The binder covers a surface of a HEPN domain-containing protein where helices meet loops, and where several arginines lie among tyrosines, a leucine and an isoleucine. All structures and binding outcomes here are computed, not measured.

Target: MRPLRNFEEFIKEGIVKKQRADPSRAASLIEEAEKRKAFLKKIHDKIGVNNENANYFVEAAYDVFMELIRAKLFMSGFNISGLSAHEAEISYLRKLDFSESEVRFANDLRYFRNGIKYYGKGLDAEFANKALDFLDVTYPKLKKILKINPKKIE

Starting binder: SLLEQMEKFLKMAEEFKKMMQEYIKKGKGKPSAEKAKKLLKELEKLIKAFKKFVKKYKETGSDEVKSERKLDDYKDFFQDIRDFFEEIINQ

Backbone model:
């Protein structure tokens, strides 16, 4: 797995482009993330995590996590597209004061969400629980960064 | 255009598939070729799914923003397949 480059490198490559901030698009992404997270909690409560459903929980946790990052990018006036778009989005976490271990784990989620089994260890319930714990810890942090009102009265 | 980007990506993925197939053929019986066979199955699944996505996009003219994100998803998966293949051949 190649090392995760810095956000500035993706700007130089044209993968990240500066544009006018889009708070309306950011608000829509935040609302969707809230709905997906609530549904994820319901499914988790109902069926639990096991080795047969681990992939679903990893993918869902990643998608919820990444929607808030994308929301922040739109609020900050960045457009990201191309072959390394997901990696560029994850590298932006460094601008949001996430630790290198948190950035590395987010990139591991991206990698395993793509469904490619890592040699020596596949996706299992243990990893899926780590992904859910990561989401539970980081989601409130991202909401604070986005200054999301806890009530749906906007 | 987004459709031109989709077709360019598909061509790139199909060319990479041919290269993987040649590697597997030349290395028949070796452990690296067996690992590459498993990876080739993932690439074939990606190409098949992507072709269905492109067909649907042509027929419906789906949401441009959602379709751009989905193309990025396929590209991200393809990049990881390329990285894995490079690891296999460099062992």
């Amino acid at each position: 797995m190649r090392p995760l480059r810095n956000f500035e490198e993706f700007i130089k490559e044209g993968i990240v482009k500066k544009q006018r901030a889009d708070p309306s698009r950011a608000a829509s992404l935040i609302e969707e993330a809230e709905k997906r997270k609530a549904f994820l909690k319901k499914i988790h409560d109902k069926i639990g995590v096991n080795n047969e459903n681990a992939n679903y929980f990893v993918e869902a946790a990643y998608d919820v996590f990444m929607e808030l990052i994308r929301a922040k990018l739109f609020m900050s006036g960045f457009n990201i597209s191309g072959l390394s778009a997901h990696e560029a989005e994850i590298s932006y976490l460094r601008k949001l004061d996430f630790s290198e271990s948190e950035v590395r784990f987010a990139n591991d989620l991206r990698y395993f969400r793509n469904g490619i089994k890592y040699y020596g260890k596949g996706l299992d319930a243990e990893f899926a629980n780590k992904a859910l714990d990561f989401l539970d810890v980081t989601y409130p942090k991202l909401k604070k960064i986005l200054k999301i009102n806890p009530k749906k009265i906007e | 255009s987004l459709l031109e980007q989709m077709e360019k990506f598909l061509k790139m993925a199909e060319e990479f598939k041919k290269m993987m197939q040649e590697y597997i053929k030349k290395g028949k019986g070796k452990p690296s070729a067996e690992k590459a066979k498993k990876l080739l199955k993932e690439l074939e699944k990606l190409i098949k799914a992507f072709k269905k996505f492109v067909k649907k996009y042509k027929e419906t003219g789906s949401d441009e923003v959602k379709s751009e994100r989905k193309l990025d998803d396929y590209k991200d998966f393809f990049q990881d397949i390329r990285d894995f293949f490079e690891e296999i051949i460099n062992q």

The starting binder, our first baseline, meets this surface with its third helix.

## Step 1: positions 69 and 76

Introduced into the binder, p.Arg69Gly and p.Asp76Thr give a predicted affinity that is compromised. The original residues form salt bridges with target Glu89 and Arg110, respectively, which neither replacement can make. The variant cannot be placed reliably, so its contacts are unknown.

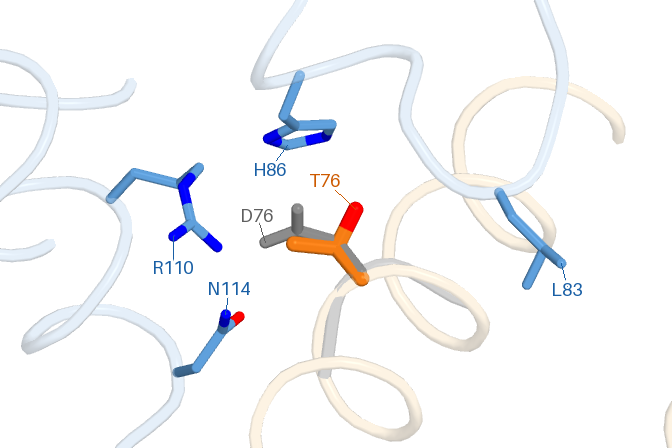
p.Asp76Thr overlaid on the earlier pose near target His86, Arg110 and Asn114, with the old side chain gray, the new orange and target residues blue. These views use one predicted model apiece and draw its polar contacts as dashes; the text goes by what most predictions agree on, which may be fewer bonds.

## Step 2: positions 76 and 84

Tagged p.Asp76Glu and p.Phe84Tyr, the binder is predicted to bind much less readily. In the baseline, Asp76 pairs with target Arg110, and Phe84 rests against target Tyr111, Ile116 and Tyr119. An added methylene or hydroxyl may be hard to accommodate, but no dependable pose emerges to test that.

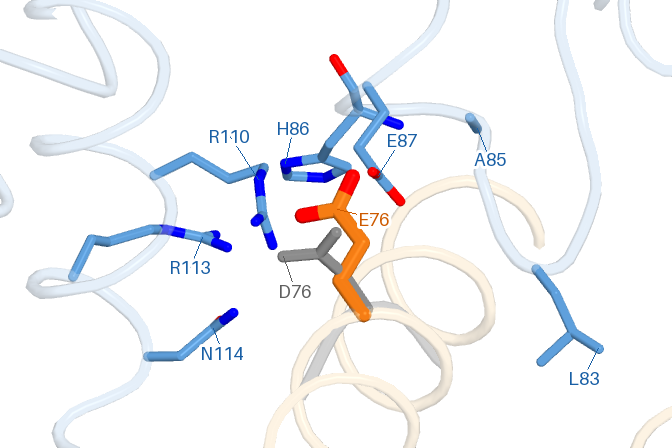
p.Asp76Glu overlaid on the earlier pose near target His86, Arg110, Arg113 and Asn114.

## Step 3: position 77

In the presence of p.Phe77Arg, modelled binding appears greatly enhanced. Arginine lies against target Asn114 and Ile116 just as phenylalanine does, so local contacts do not explain the gain. Elsewhere, binder Phe9 and Met12 reach target Leu83, and binder Glu42 meets Ile116. This becomes the baseline.

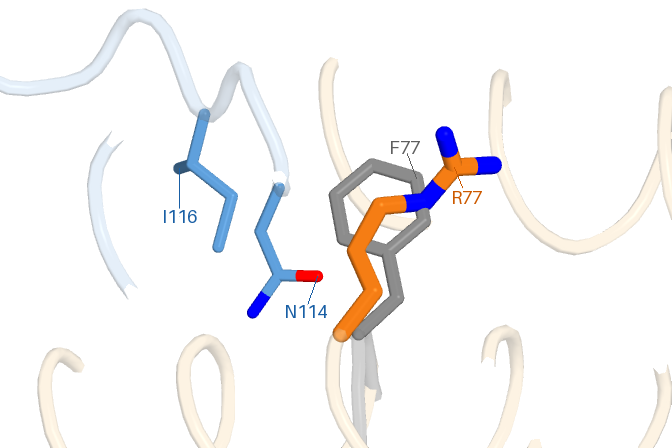
p.Phe77Arg beside target Asn114 and Ile116.

## Step 4: positions 42 and 80

On the matter of p.Glu42Phe and p.Asp80Ile, predicted binding improves. Phe42, on the second helix, gives up a hydrogen bond to the backbone of target Lys117 and covers Gly115 and Ile116. Ile80 trades polar links to target Arg110 and Asn114 for packing against Arg110 and Tyr111. Binder Leu39 also reaches Ile116, while Phe9 and Met12 leave Leu83. Burying nonpolar surface plausibly helps, though the credit cannot be divided. Both swaps carry forward.

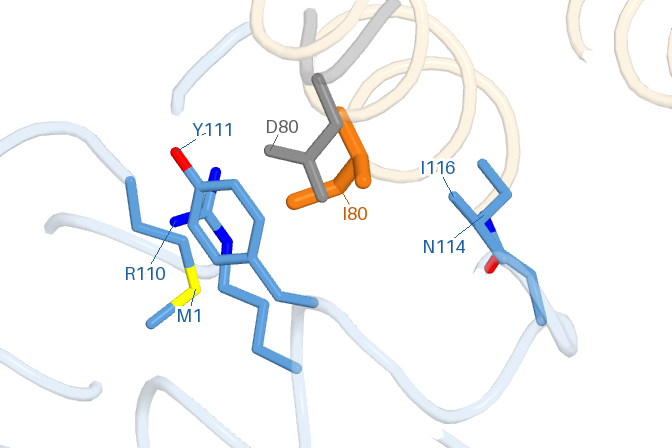
p.Asp80Ile among target Arg110, Tyr111, Asn114 and Ile116.

## Step 5: positions 73 and 86

Binding after p.Asp73His and p.Glu86Asp is predicted to be far weaker. His73 stays against target His86 and hydrogen-bonds to Asp63, but loses aspartate's salt bridge to Arg113. The shorter binder Asp86 no longer reaches target Arg2. Either lost charge pair could matter.

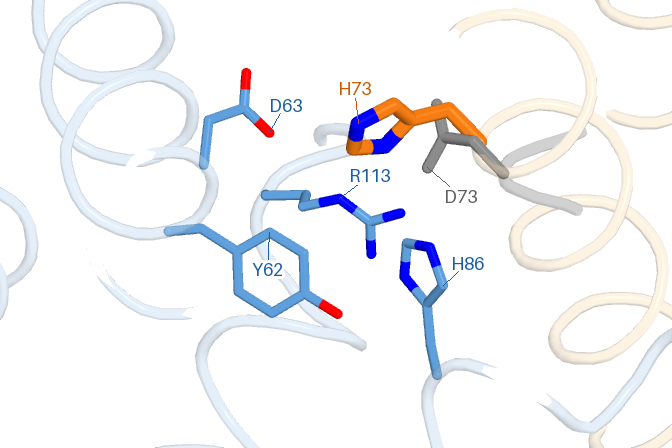
p.Asp73His near target Asp63, His86 and Arg113.

## Step 6: positions 75 and 79

The predicted affinity of the p.Lys75Gln, p.Gln79Glu variant, set against the baseline, comes out ahead. Gln75 keeps lysine's contacts with target Gly82 and Leu83 and adds a hydrogen bond to the Leu83 backbone. Where Gln79 only grazes the target, Glu79 lies against Leu83, bonds to the Ser84 backbone and pairs with Arg110, despite nearby target Glu87. Added negative charge probably suits this arginine-rich surface. The pair joins the baseline.

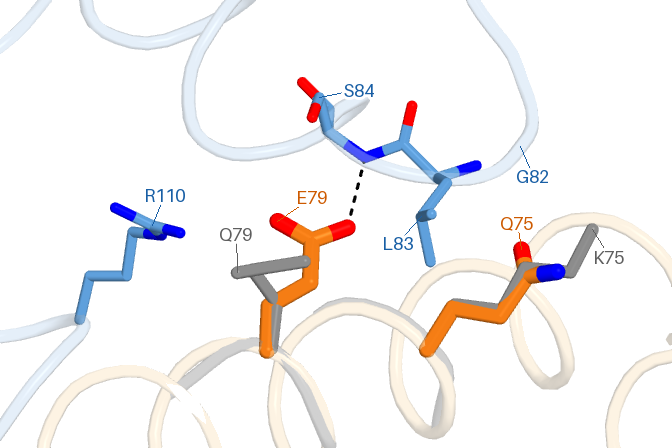
p.Lys75Gln and p.Gln79Glu beside target Gly82, Leu83, Ser84 and Arg110.

## Step 7: position 79

Introduced into the binder, p.Glu79Asp gives a computed affinity that is roughly conserved. Aspartate loses the contacts with target Leu83 and Ser84, but keeps the Arg110 salt bridge and adds one to Arg2. These changes may offset each other. Glu79 stays.

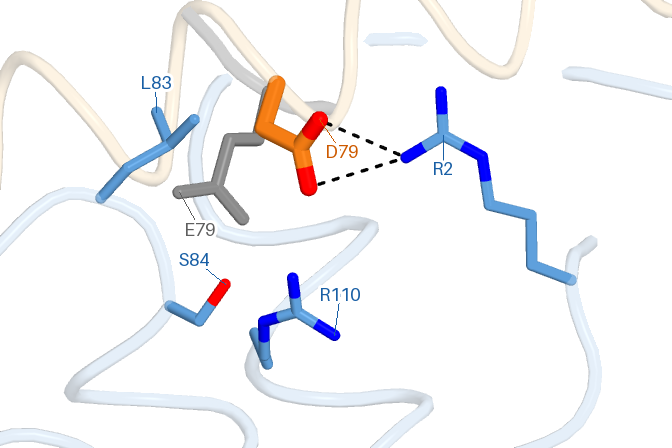
p.Glu79Asp near target Arg2, Leu83, Ser84 and Arg110.

## Step 8: position 80

Tagged p.Ile80Leu, the binder is expected to bind less readily. Leucine touches the same target residues, Arg110 and Tyr111, but binder Asp83 loses its contact with Tyr111. Since the two side chains are isomers, shape seems to matter as well as hydrophobicity.

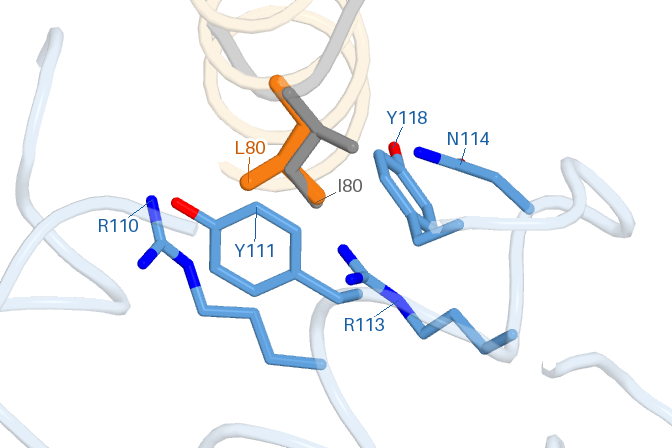
p.Ile80Leu beside target Arg110 and Tyr111.

## Step 9: positions 52 and 80

In the presence of p.Lys52Glu and p.Ile80Asn, predicted binding appears diminished. Neither residue at binder position 52 holds a lasting target contact. Asn80 stays against target Tyr111 and hydrogen-bonds to Arg110, while binder Glu79 loses its bridge to that arginine. The new bonds may not repay the lost nonpolar packing, although the distant charge reversal could contribute.

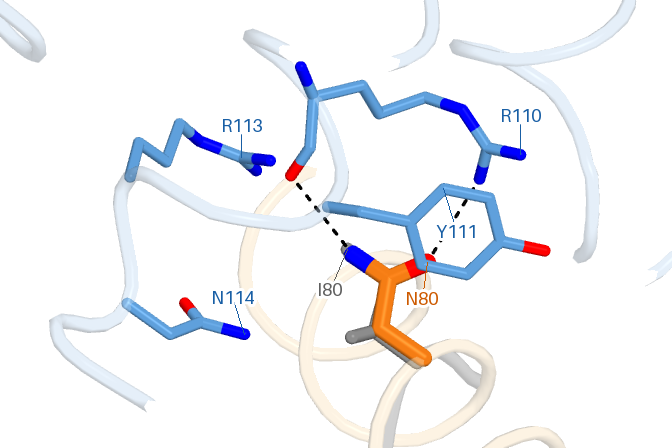
p.Ile80Asn beside target Arg110 and Tyr111.

## Step 10: positions 77 and 79

On the matter of p.Arg77Phe and p.Glu79Val, modelled binding is essentially unaffected. In this baseline, Arg77 pairs with target Glu59 but sits close to the positive Arg113; phenylalanine returns to Asn114 and Ile116. Val79 retains only the contact with target Leu83. Given step 3, arginine's advantage may depend on its neighbours, or valine may offset its removal. The baseline stands.

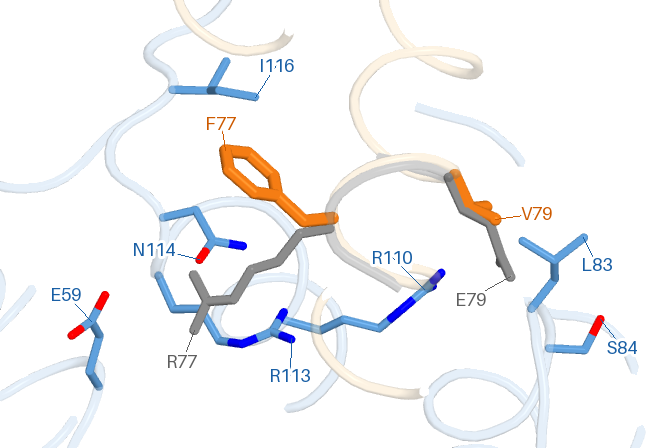
p.Arg77Phe and p.Glu79Val near target Glu59, Leu83, Arg110, Asn114 and Ile116.

## Step 11: positions 69 and 73

Binding after p.Arg69Val and p.Asp73Ser is computed to be much weaker. Val69 removes a positive charge from beside target Arg70 but finds no partner. Ser73 merely brushes target Arg113 and Asn114, and the binder shifts. As in step 5, losing the Asp73 salt bridge to Arg113 is a likely cause.

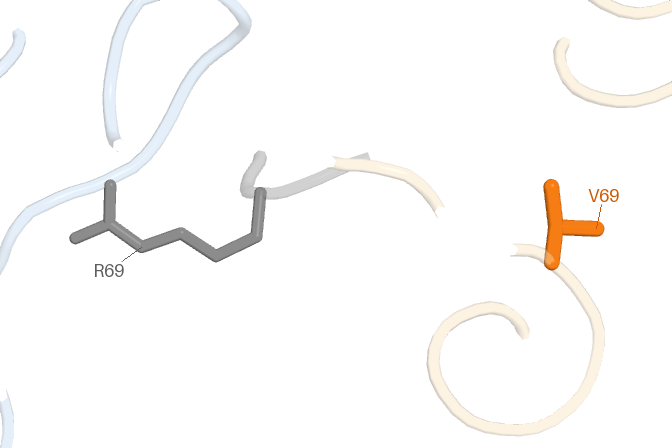
p.Arg69Val, with the old binder overlaid on the new pose and no target residue near enough to draw.

## Step 12: positions 69 and 76

The modelled affinity of the p.Arg69Met, p.Asp76Gly variant falls far behind the baseline's. Met69 makes no stable contact. Asp76 bridges target Arg110 and Arg113 and lies against His86, whereas glycine only skims Asn114, and the binder docks differently. Glycine may also loosen the helix.

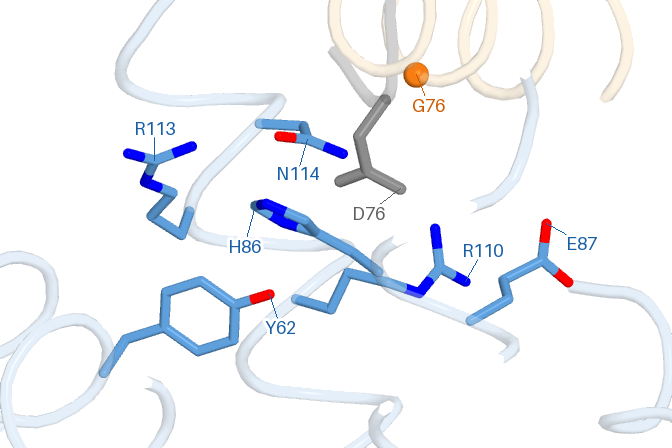
p.Asp76Gly near target His86, Arg110, Arg113 and Asn114.

## Step 13: positions 80 and 88

Introduced into the binder, p.Ile80Gln and p.Ile88Val give a severely compromised predicted affinity. Gln80 leaves target Arg110 and bonds to the backbones of Tyr111 and Ile116. Val88 just reaches target Tyr118, where isoleucine has no regular contact. The binder moves, and its Leu39 loses target Ile116. Again, hydrogen bonds seem a poor substitute for Ile80's fit.

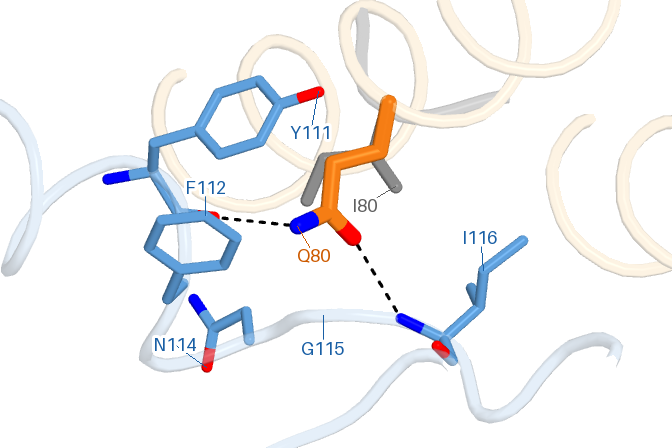
p.Ile80Gln near target Tyr111, Gly115 and Ile116, with the old binder overlaid on the new pose.

## Step 14: position 91

Tagged p.Gln91Val, the binder is predicted to bind about as before. The terminal hydrogen bond to target Tyr119 disappears, suggesting that this link at the edge of the interface contributes little. Gln91 stays.

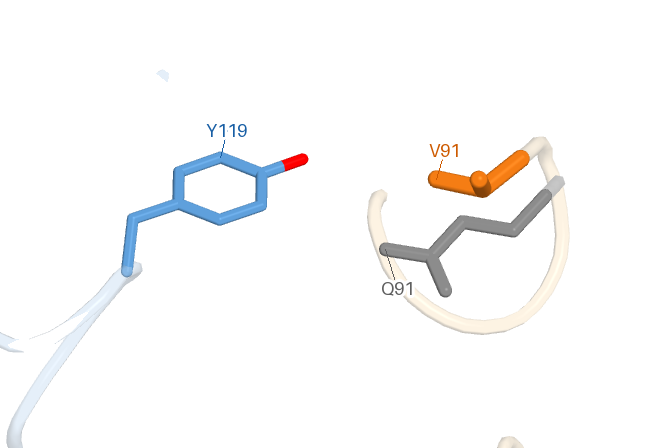
p.Gln91Val near target Tyr119.

## Step 15: positions 69 and 76

In the presence of p.Arg69Asp and p.Asp76Leu, computed binding appears sharply diminished. Asp69 could in principle pair with target Arg70, but forms no steady contact. Leu76 cannot bridge Arg110 and Arg113, and meets target Tyr111 in a different binding pose.

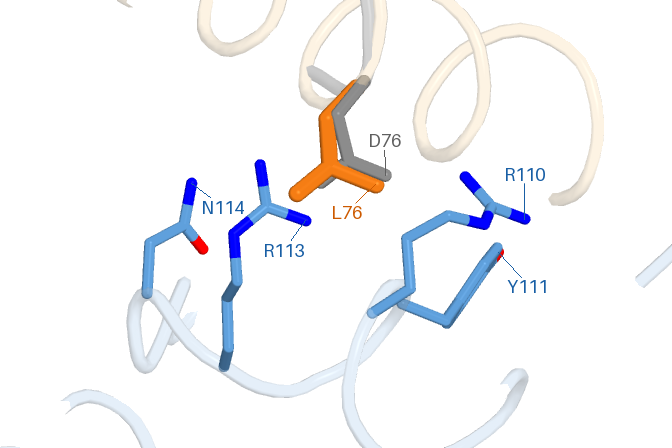
p.Asp76Leu near target Arg110, Tyr111 and Arg113, with the old binder overlaid on the new pose.

## What the target wants

The best design comes from step 6 and carries p.Glu42Phe, p.Lys75Gln, p.Phe77Arg, p.Gln79Glu and p.Asp80Ile. Its interface is confidently modelled, and its predicted binding is far better than the starting binder's.

Final binder: SLLEQMEKFLKMAEEFKKMMQEYIKKGKGKPSAEKAKKLLKFLEKLIKAFKKFVKKYKETGSDEVKSERKLDDYQDRFEIIRDFFEEIINQ

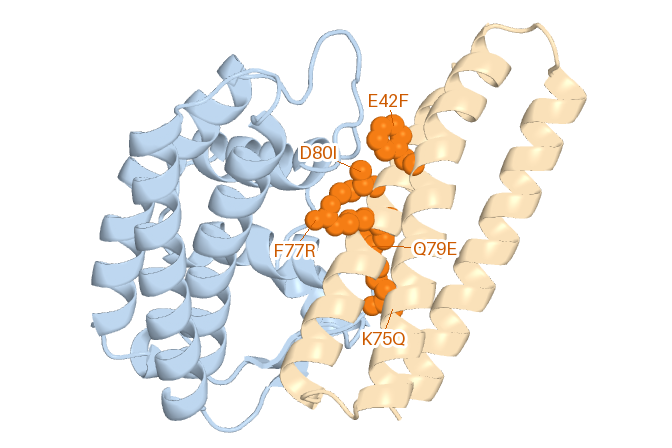
The final complex, with the target pale blue, the binder pale orange and side chains that differ from the start as orange spheres.

The predictions favor a third helix that presents short acids, Asp73 and Asp76, to target Arg110 and Arg113. Every variant replacing either fares worse, even with glutamate at 76, although each carries a second swap. Binder Arg69 changes only alongside these acids, so its own value is unresolved.

Beside the acids, the predictions favor nonpolar cover: Ile80 against target Arg110 and Tyr111, with Leu39, Phe42 and Phe84 around Ile116. Gln75 suits the backbone of the target's Leu83 loop. Arg77 brings a large predicted gain, though perhaps only in some contexts. Position 79 accepts either acid, or valine alongside Phe77, and position 91 tolerates valine.

The modelling argues against disturbing the two aspartates, or exchanging Ile80 for leucine or a polar amide, even one that adds hydrogen bonds.